An arginine projects from a helix of the large ribosomal subunit protein uL10, from the Patescibacteria group, at the middle of the site considered here. Around it lie a second arginine, an exposed valine, a strand edge and a lysine-rich helix near the N terminus. The binder is an 81-residue miniprotein. Every structure and outcome below is a computed prediction, and none comes from an experiment.

Target sequence: MAITRKKKEEVVAKVRGIAKDAATIVFANFKGLTVAEATEMRKALRTENIGYAVVKKSLIRRGLEEAKFEGTAPELEGEIALVWGKDELGPARALAVFVKKFGEHLAFAGGVFGGKFVGKEEIASIAAIPGLDTLRAQFVQLINSPLQRFAVVLSERAKQSAQG

Starting binder: GNYTFDAEIYEYDPSSLQVPGYELDEYSNGDFEVDFYEDYNDELIAYLVEDGSDTVTLFKFKSEDDMEVFMDMVKDIVESQ

Folding the sequences together gives this model.
């Protein structure tokens, strides 16, 4: 097997693992990102245990197919990077630092949050969430609100146990 | 061990070089990072970024076999640290 084909199959397997294990996946669109910018960002994300990889859209689709996330996958245009982690808010918040810093070269393109595809505006709003403890306090205040998607999803994941 | 591979080698200012394509793999330790790409023209590329260096070293491999040899060398260096 040629090394590039082998590595591409490893990338698909990696995306499958991310889909299974990550709490949040962020899709980032980039244009003209320099090696210096990418290096700075990779180092920062690595120290926070947040993954980053530039992946062909066709390999992303193959890797996410089996997870059967709810909703409609966002339309991914241009060049796409995956940013993911086990922390629910970490990937979006960490990437937001660089979206602001690198402006024209980097933007949110959507993601997967709470097992559901979300659009670019929603993932950007997730990046602005103050913190998990603050989110839980907000959830308590909004318990009778018809729009509790983020708080309910986070609460249900934190409380999840085997159903008998 | 001995690693023999054929590649063109270039040095660039990392602020003037754009990310060239799709990542195949990456290896790093506290001293350096090497990222492997297939660029948008299907060229086989690796970037070496060393701590404390003002330049990035770009390798353009002549073949997949050459890239694999270099990749094995990088893996051995990273694993020995």
């Amino acid at each position: 097997m040629a090394i590039t084909r082998k590595k591409k199959e490893e990338v698909v397997a990696k995306v499958r693992g991310i889909a299974k294990d990550a709490a949040t996946i962020v899709f980032a669109n980039f244009k003209g990102l320099t090696v210096a910018e990418a290096t700075e960002m990779r180092k920062a994300l690595r120290t926070e245990n947040i993954g980053y990889a530039v992946v062909k859209k066709s390999l992303i689709r193959r890797g996410l197919e089996e997870a059967k996330f709810e909703g409609t996958a966002p339309e991914l245009e241009g060049e796409i990077a995956l940013v993911w982690g086990k922390d629910e808010l970490g990937p979006a918040r960490a990437l937001a630092v660089f979206v602001k810093k690198f402006g024209e070269h980097l933007a949110f393109a959507g993601g997967v949050f709470g097992g559901k595809f979300v659009g670019k505006e929603e993932i950007a709003s997730i990046a602005a969430i103050p913190g998990l403890d603050t989110l839980r306090a907000q959830f308590v205040q909004l318990i009778n609100s018809p729009l509790q998607r983020f708080a309910v999803v986070l609460s249900e994941r934190a409380k999840q146990s085997a159903q008998g | 061990g001995n690693y023999t591979f054929d590649a063109e080698i270039y040095e660039y200012d990392p602020s003037s070089l754009q990310v060239p394509g799709y990542e195949l793999d990456e290896y790093s330790n506290g001293d350096f990072e090497v990222d492997f790409y297939e660029d948008y023209n299907d060229e086989l590329i690796a970037y070496l970024v060393e701590d404390g260096s003002d330049t990035v070293t770009l390798f353009k491999f002549k073949s997949e076999d050459d890239m694999e040899v270099f990749m094995d060398m990088v893996k051995d260096i990273v694993e020995s640290q």

That arginine is the target's R42, which starts out paired with binder E23 and E26. Each variant is built on the template, meaning the best design so far, and compared with it. Changes always refer to binder residues.

What does S28Y, in the binder's second strand, do to the starting design?

Result: It brings a predicted gain and is carried forward. The serine hardly reaches target R46, whereas the tyrosine rests against it. An aromatic ring offers a broad surface to arginine's long, flat-ended side chain, which probably accounts for the benefit.

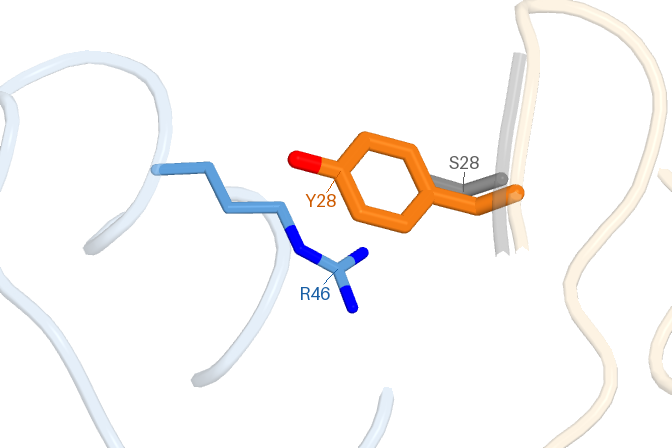
S28Y beside target R46, with the old side chain in gray, the new one in orange and the target in blue. Each close-up shows one of several predicted models, with close polar atoms joined by dashes; the description keeps to bonds found in a majority of the models.

How does L17K/E64H/E68S, altering a loop and the first helix, compare?

Result: It underperforms in silico and is dropped. K17 keeps leucine's contacts with target V35. H64 still touches target I3 but loses the glutamate's hydrogen bonds to I3 and T4, and S68 lets go of I3. The loosened hold on the target's N terminus is the likeliest cause, though no change is tested alone.

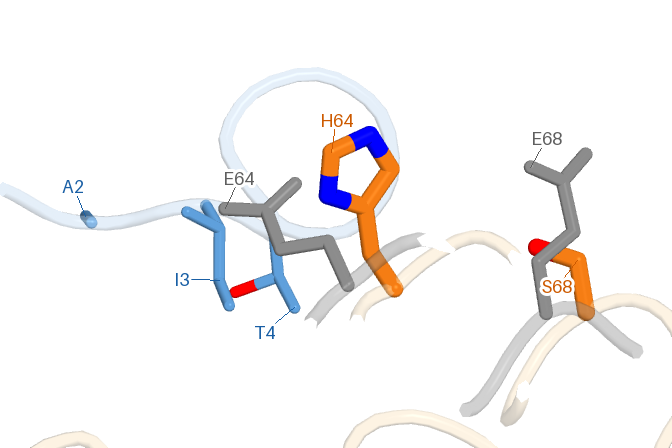
E64H and E68S near target A2, I3 and T4.

What follows from N2E/E26T/Y28T?

Result: The prediction is about level, so the template stays. Binder position 2 has no lasting contact either way. In the second strand, T26 gives up salt bridges to target R42 and R46, and T28 only grazes R46. Binder Y22 gains a contact with target E79, but the contacts do not really explain why the losses cost so little.

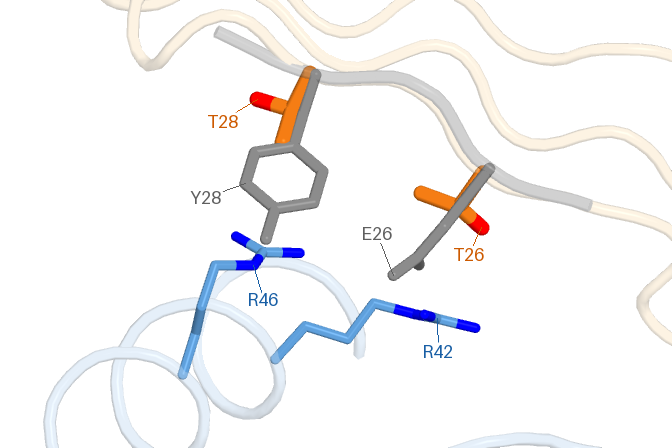
E26T and Y28T with target R42 and R46.

How does the binder fare with E23L/Y37E/V56F, spread over three strands?

Result: The predicted loss is large, and the variant is discarded. In the template, E23 pairs with target R42 and bonds to the backbone of V54, Y37 hydrogen-bonds to R42, and V56 touches target V35. The variant has no reliable placement on the target. Removing the acid at 23 or crowding V35 could be responsible, but there are no new contacts to judge by.

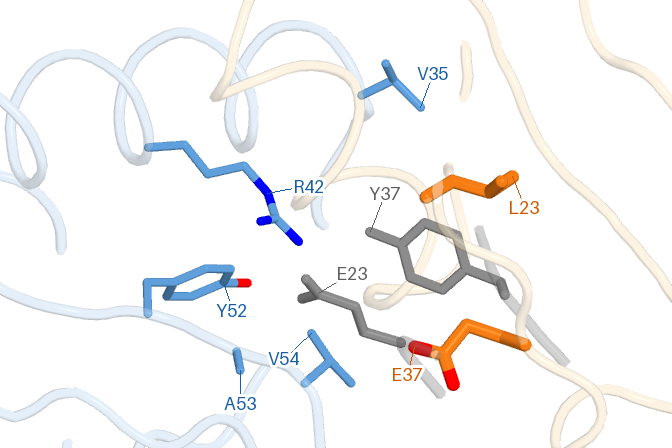
E23L and Y37E laid onto the template's pose, near target V35, R42 and V54.

What happens with the loop changes P14L/V19I?

Result: There is no clear difference, and neither is kept. L14 lies against target V35 and A36, while the larger I19 adds V35 and A38 to valine's contacts with F30 and L33. Elsewhere, binder D25 loses its salt bridge to target K7, which may offset the added hydrophobic contact.

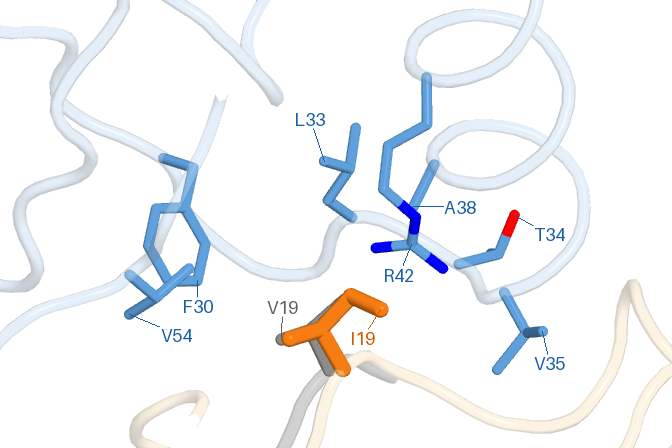
V19I among target F30, L33, V35 and A38.

What is the effect of lengthening a loop acid with D51E?

Result: The modelled interface holds steady, and the template keeps D51. Either acid forms a salt bridge with target K43, whose flexible side chain presumably accommodates both lengths.

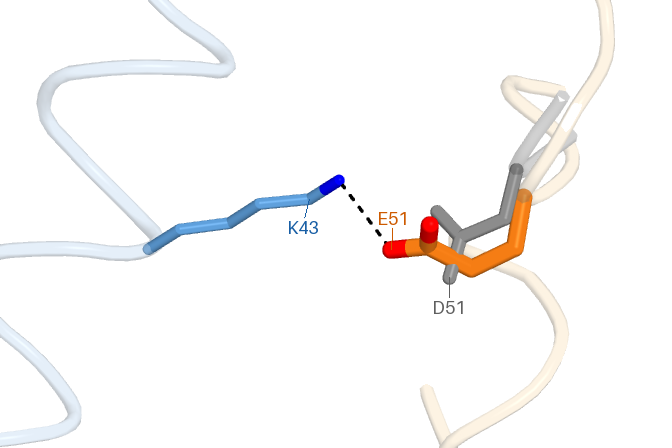
D51E next to target K43.

How does D25K/E64Y, replacing acids in the second strand and first helix, perform?

Result: The modelled interface deteriorates, so both acids stay. K25 loses the salt bridge to target K7 and brings a like charge toward it. Y64 leans on target T4 and K7 without the glutamate's hydrogen bonds. The binder also shifts, and its E38 parts from target K8. Acids appear to suit this basic helix, although the two changes cannot be weighed separately.

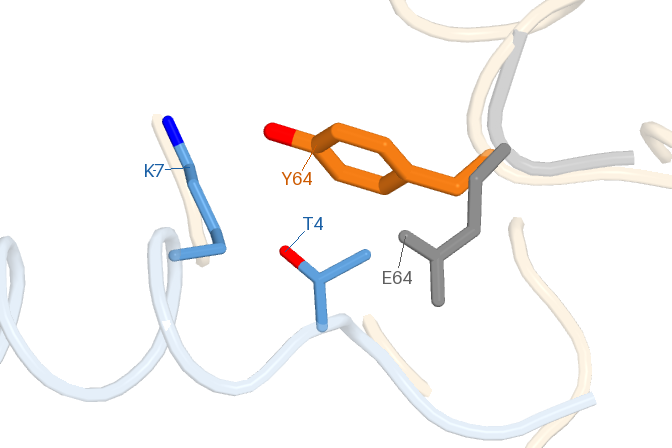
E64Y with target T4 and K7, the old binder laid onto the new pose.

What comes of V19P/V49T, in a loop and the fourth strand?

Result: This variant outperforms the template in silico and replaces it. Proline, which has no amide hydrogen, loses valine's backbone bond to target L33 and settles against V35 instead of F30 and L33. Binder position 49 only skims target V35 and T39 with either residue. The contacts offer no clear reason for the gain.

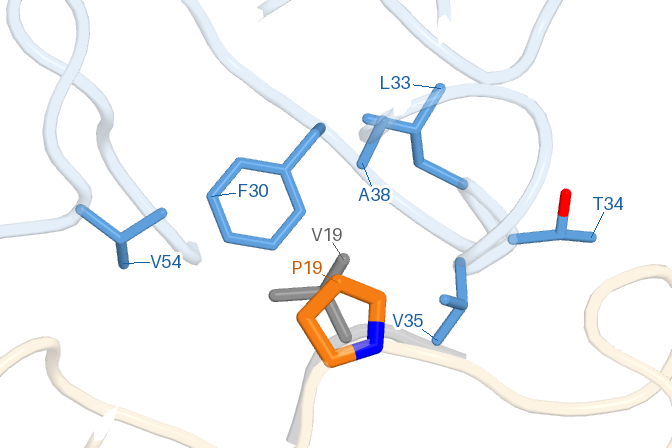
V19P amid target F30, L33, T34 and V35.

How does D51E behave on this template?

Result: It is again neutral in the prediction and is left out. The salt bridge to target K43 persists, so the extra methylene seems to add nothing.

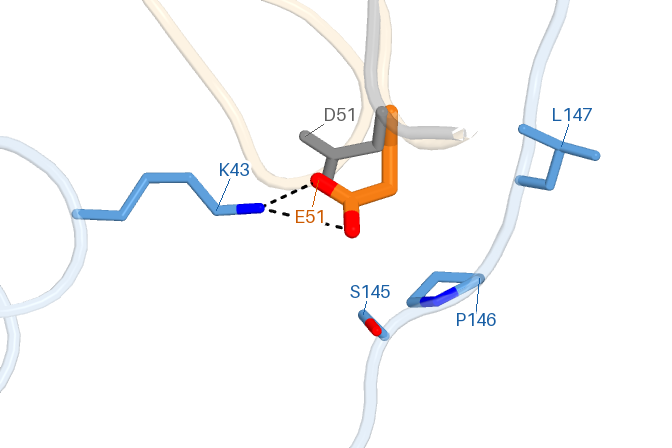
D51E with target K43, S145, P146 and L147, the old binder laid onto the new pose.

Where does P14K/T49V stand?

Result: It ties with the template in silico and is not adopted. K14 keeps proline's packing and backbone hydrogen bonds with target V35 and A36, and V49 remains at the fringe. A contact made largely through the main chain plausibly tolerates very different side chains.

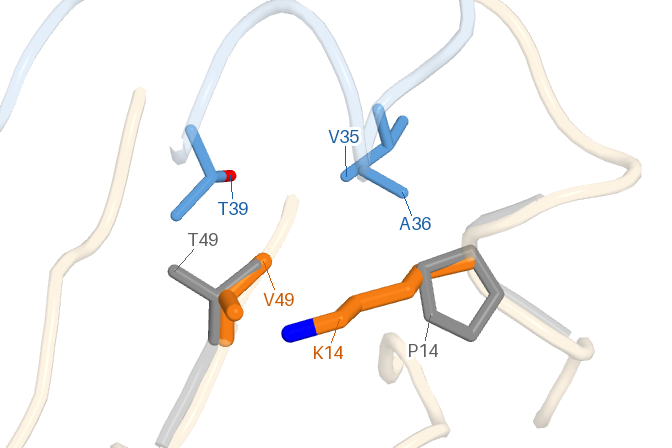
P14K and T49V beside target V35, A36 and T39.

What does L17M/M71W do, exchanging hydrophobic residues in a loop and the first helix?

Result: The modelled interface deteriorates sharply, and the template stands. L17 ordinarily holds target V35 through packing and a backbone bond, while M71 lies along target K7. With both changed, no trustworthy pose emerges. The tryptophan may be too bulky beside K7, but a part for M17 cannot be excluded.

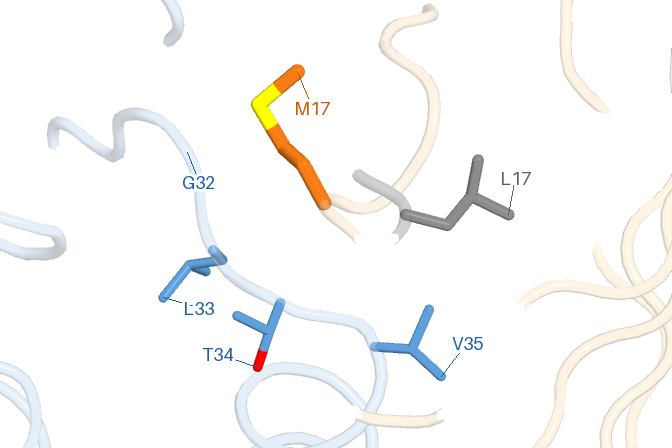
L17M near target G32, L33, T34 and V35.

How does E33W/Y40R, in the third strand and a nearby loop, compare?

Result: The two designs come out roughly even, so nothing is carried forward. W33 trades salt bridges with target R42 and R46 for packing against R42. R40 makes a salt bridge with target E79 in place of tyrosine's hydrogen bond and packing. These exchanges may balance, even though binder E23 also loses its backbone bond to target V54.

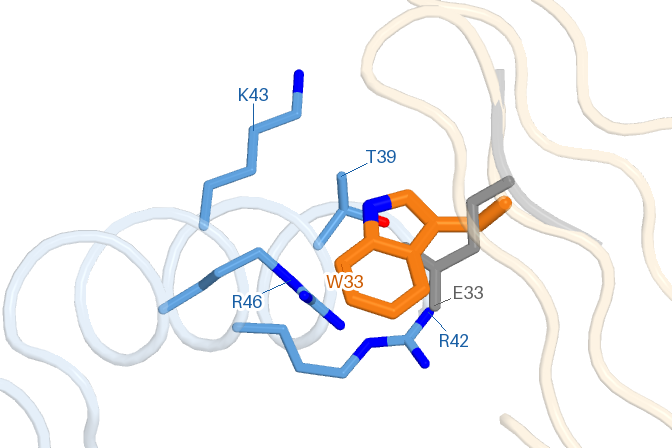
E33W among target T39, R42, K43 and R46.

What is the effect of L24W alone, in the second strand?

Result: A large predicted loss rules it out. Leucine sits against target K7, and with tryptophan the binder cannot be placed with any certainty. The single change ties the loss to this position, probably because the space against the target's N-terminal helix is too small for an indole ring.

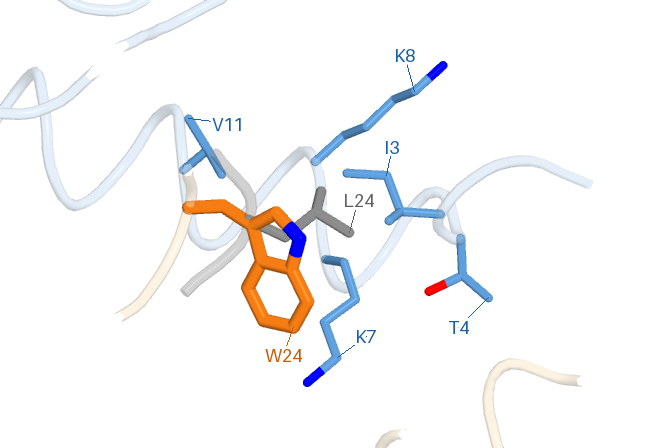
L24W with target I3, T4, K7, K8 and V11.

What happens with P14K/P20K/T49V?

Result: The modelled interface improves, and all three changes enter the template. K14 and V49 keep the contacts of the residues they replace. Since that pair was neutral on the same template, P20K makes the difference, at least in their company. Yet neither proline nor lysine at 20 holds a target contact. An effect on the loop's shape is possible, but the contacts leave the gain unexplained.

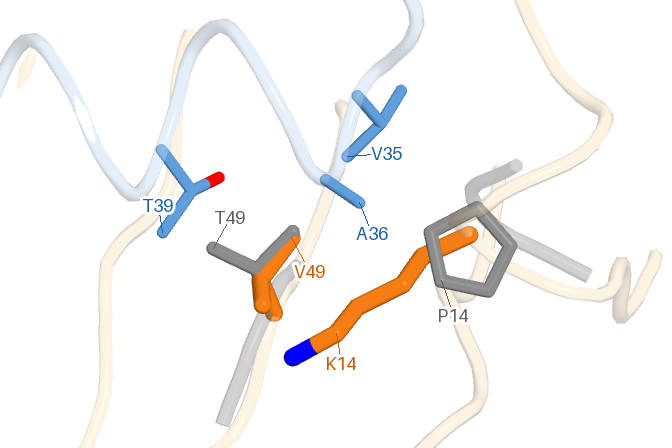
P14K and T49V with target V35, A36 and T39, the old binder laid onto the new pose.

How do the smaller side chains of E23D/V56S, in the second and fifth strands, fare?

Result: They give a predicted loss and are set aside. D23 retains the salt bridge to target R42 and the backbone pairing with V54, while S56 scarcely reaches target V35, which valine contacts directly. The lost hydrophobic contact is the more visible explanation, though the shorter acid may contribute.

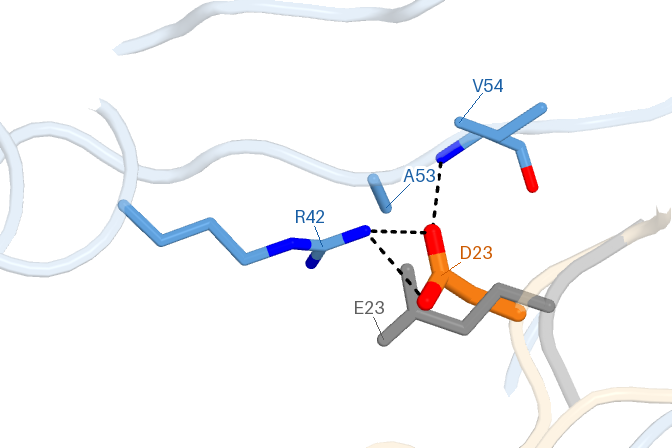
E23D beside target R42, A53 and V54.

What follows from the loop changes P19V/D31I?

Result: A predicted gain makes this variant the template. Valine restores the backbone hydrogen bond to target L33 and still touches V35, while position 31 has no stable target contact before or after. The restored bond is a tempting explanation, but the opposite change at 19 was also part of a gain, so neither change can be credited alone.

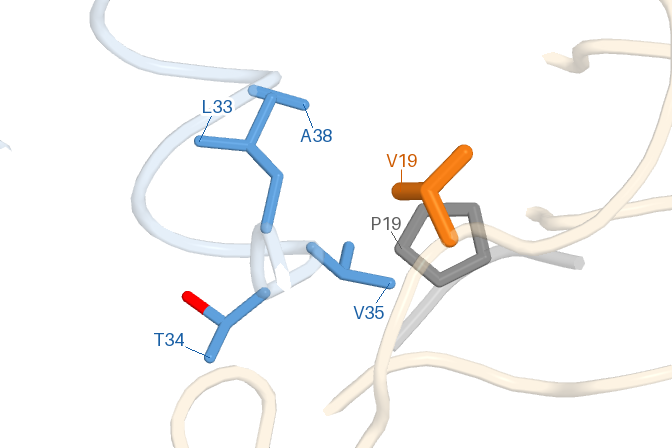
P19V near target L33, T34, V35 and A38.

How does Y22E/D25W, both in the second strand, perform?

Result: It underperforms in silico by a wide margin and is rejected. E22 stays against target K56 and adds backbone bonds with V55 and K56. W25 reaches target I3 and V11 but gives up aspartate's salt bridge and packing with K7. Binder Y40 also loses its hydrogen bond to target E79. Bulk in place of the acid at 25, or loss of the ring at 22, may outweigh the new contacts.

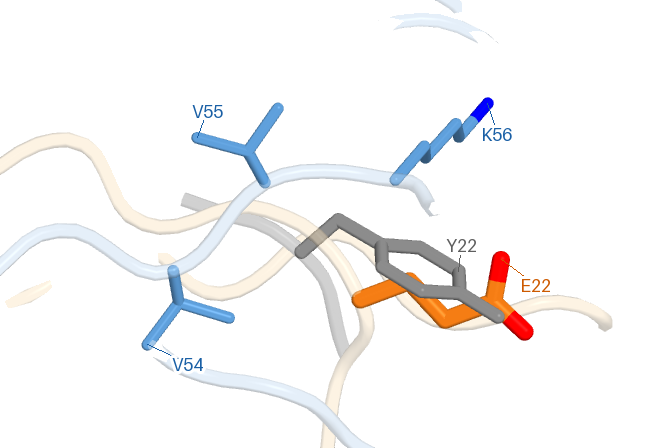
Y22E with target V54, V55 and K56.

The best design overall is the template reached with P19V/D31I, which far outperforms the start in silico. It differs from the start by P14K/P20K/S28Y/D31I, since positions 19 and 49 have returned to valine.

Final binder: GNYTFDAEIYEYDKSSLQVKGYELDEYYNGIFEVDFYEDYNDELIAYLVEDGSDTVTLFKFKSEDDMEVFMDMVKDIVESQ

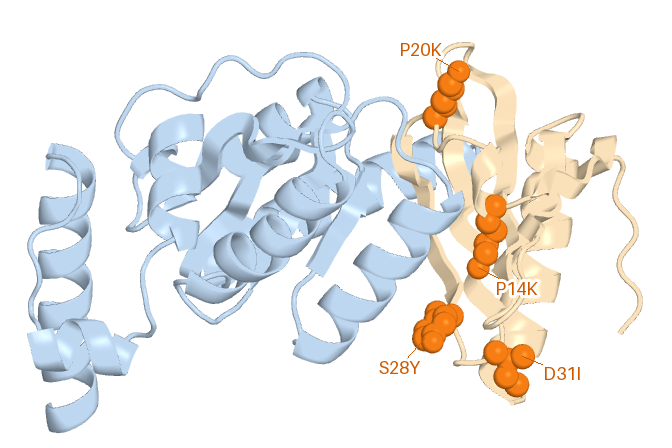
The final complex, with the target in pale blue, the binder in pale orange and side chains that differ from the start as orange spheres.

The predictions favor a binder that meets this basic site with acids and closely fitted hydrophobic groups. Around target R42 and R46, the binder supplies E23, E26, E33 and Y37, with E23 also pairing along the backbone of target V54. Tyrosine at 28 is a gain by itself, although it and the acids at 26 and 33 can be replaced in some combinations without clear cost. Against the target's N-terminal helix, the favored set is leucine at 24, methionine at 71 and acids at 25, 38 and 64. Around target V35, it is backbone bonding from binder positions 14, 17 and 19, supported by modest hydrophobic side chains such as L17 and V56. Position 14 accepts varied side chains, position 51 takes either acid, and lysine at 20 helps for no visible reason.

The clearest thing to avoid is tryptophan at 24. On the weaker evidence of combined changes, the predictions also disfavor tryptophan at 25 or 71, a positive charge at 25, loss of the hydrogen-bonding glutamate at 64, and replacing E23 and V56 together.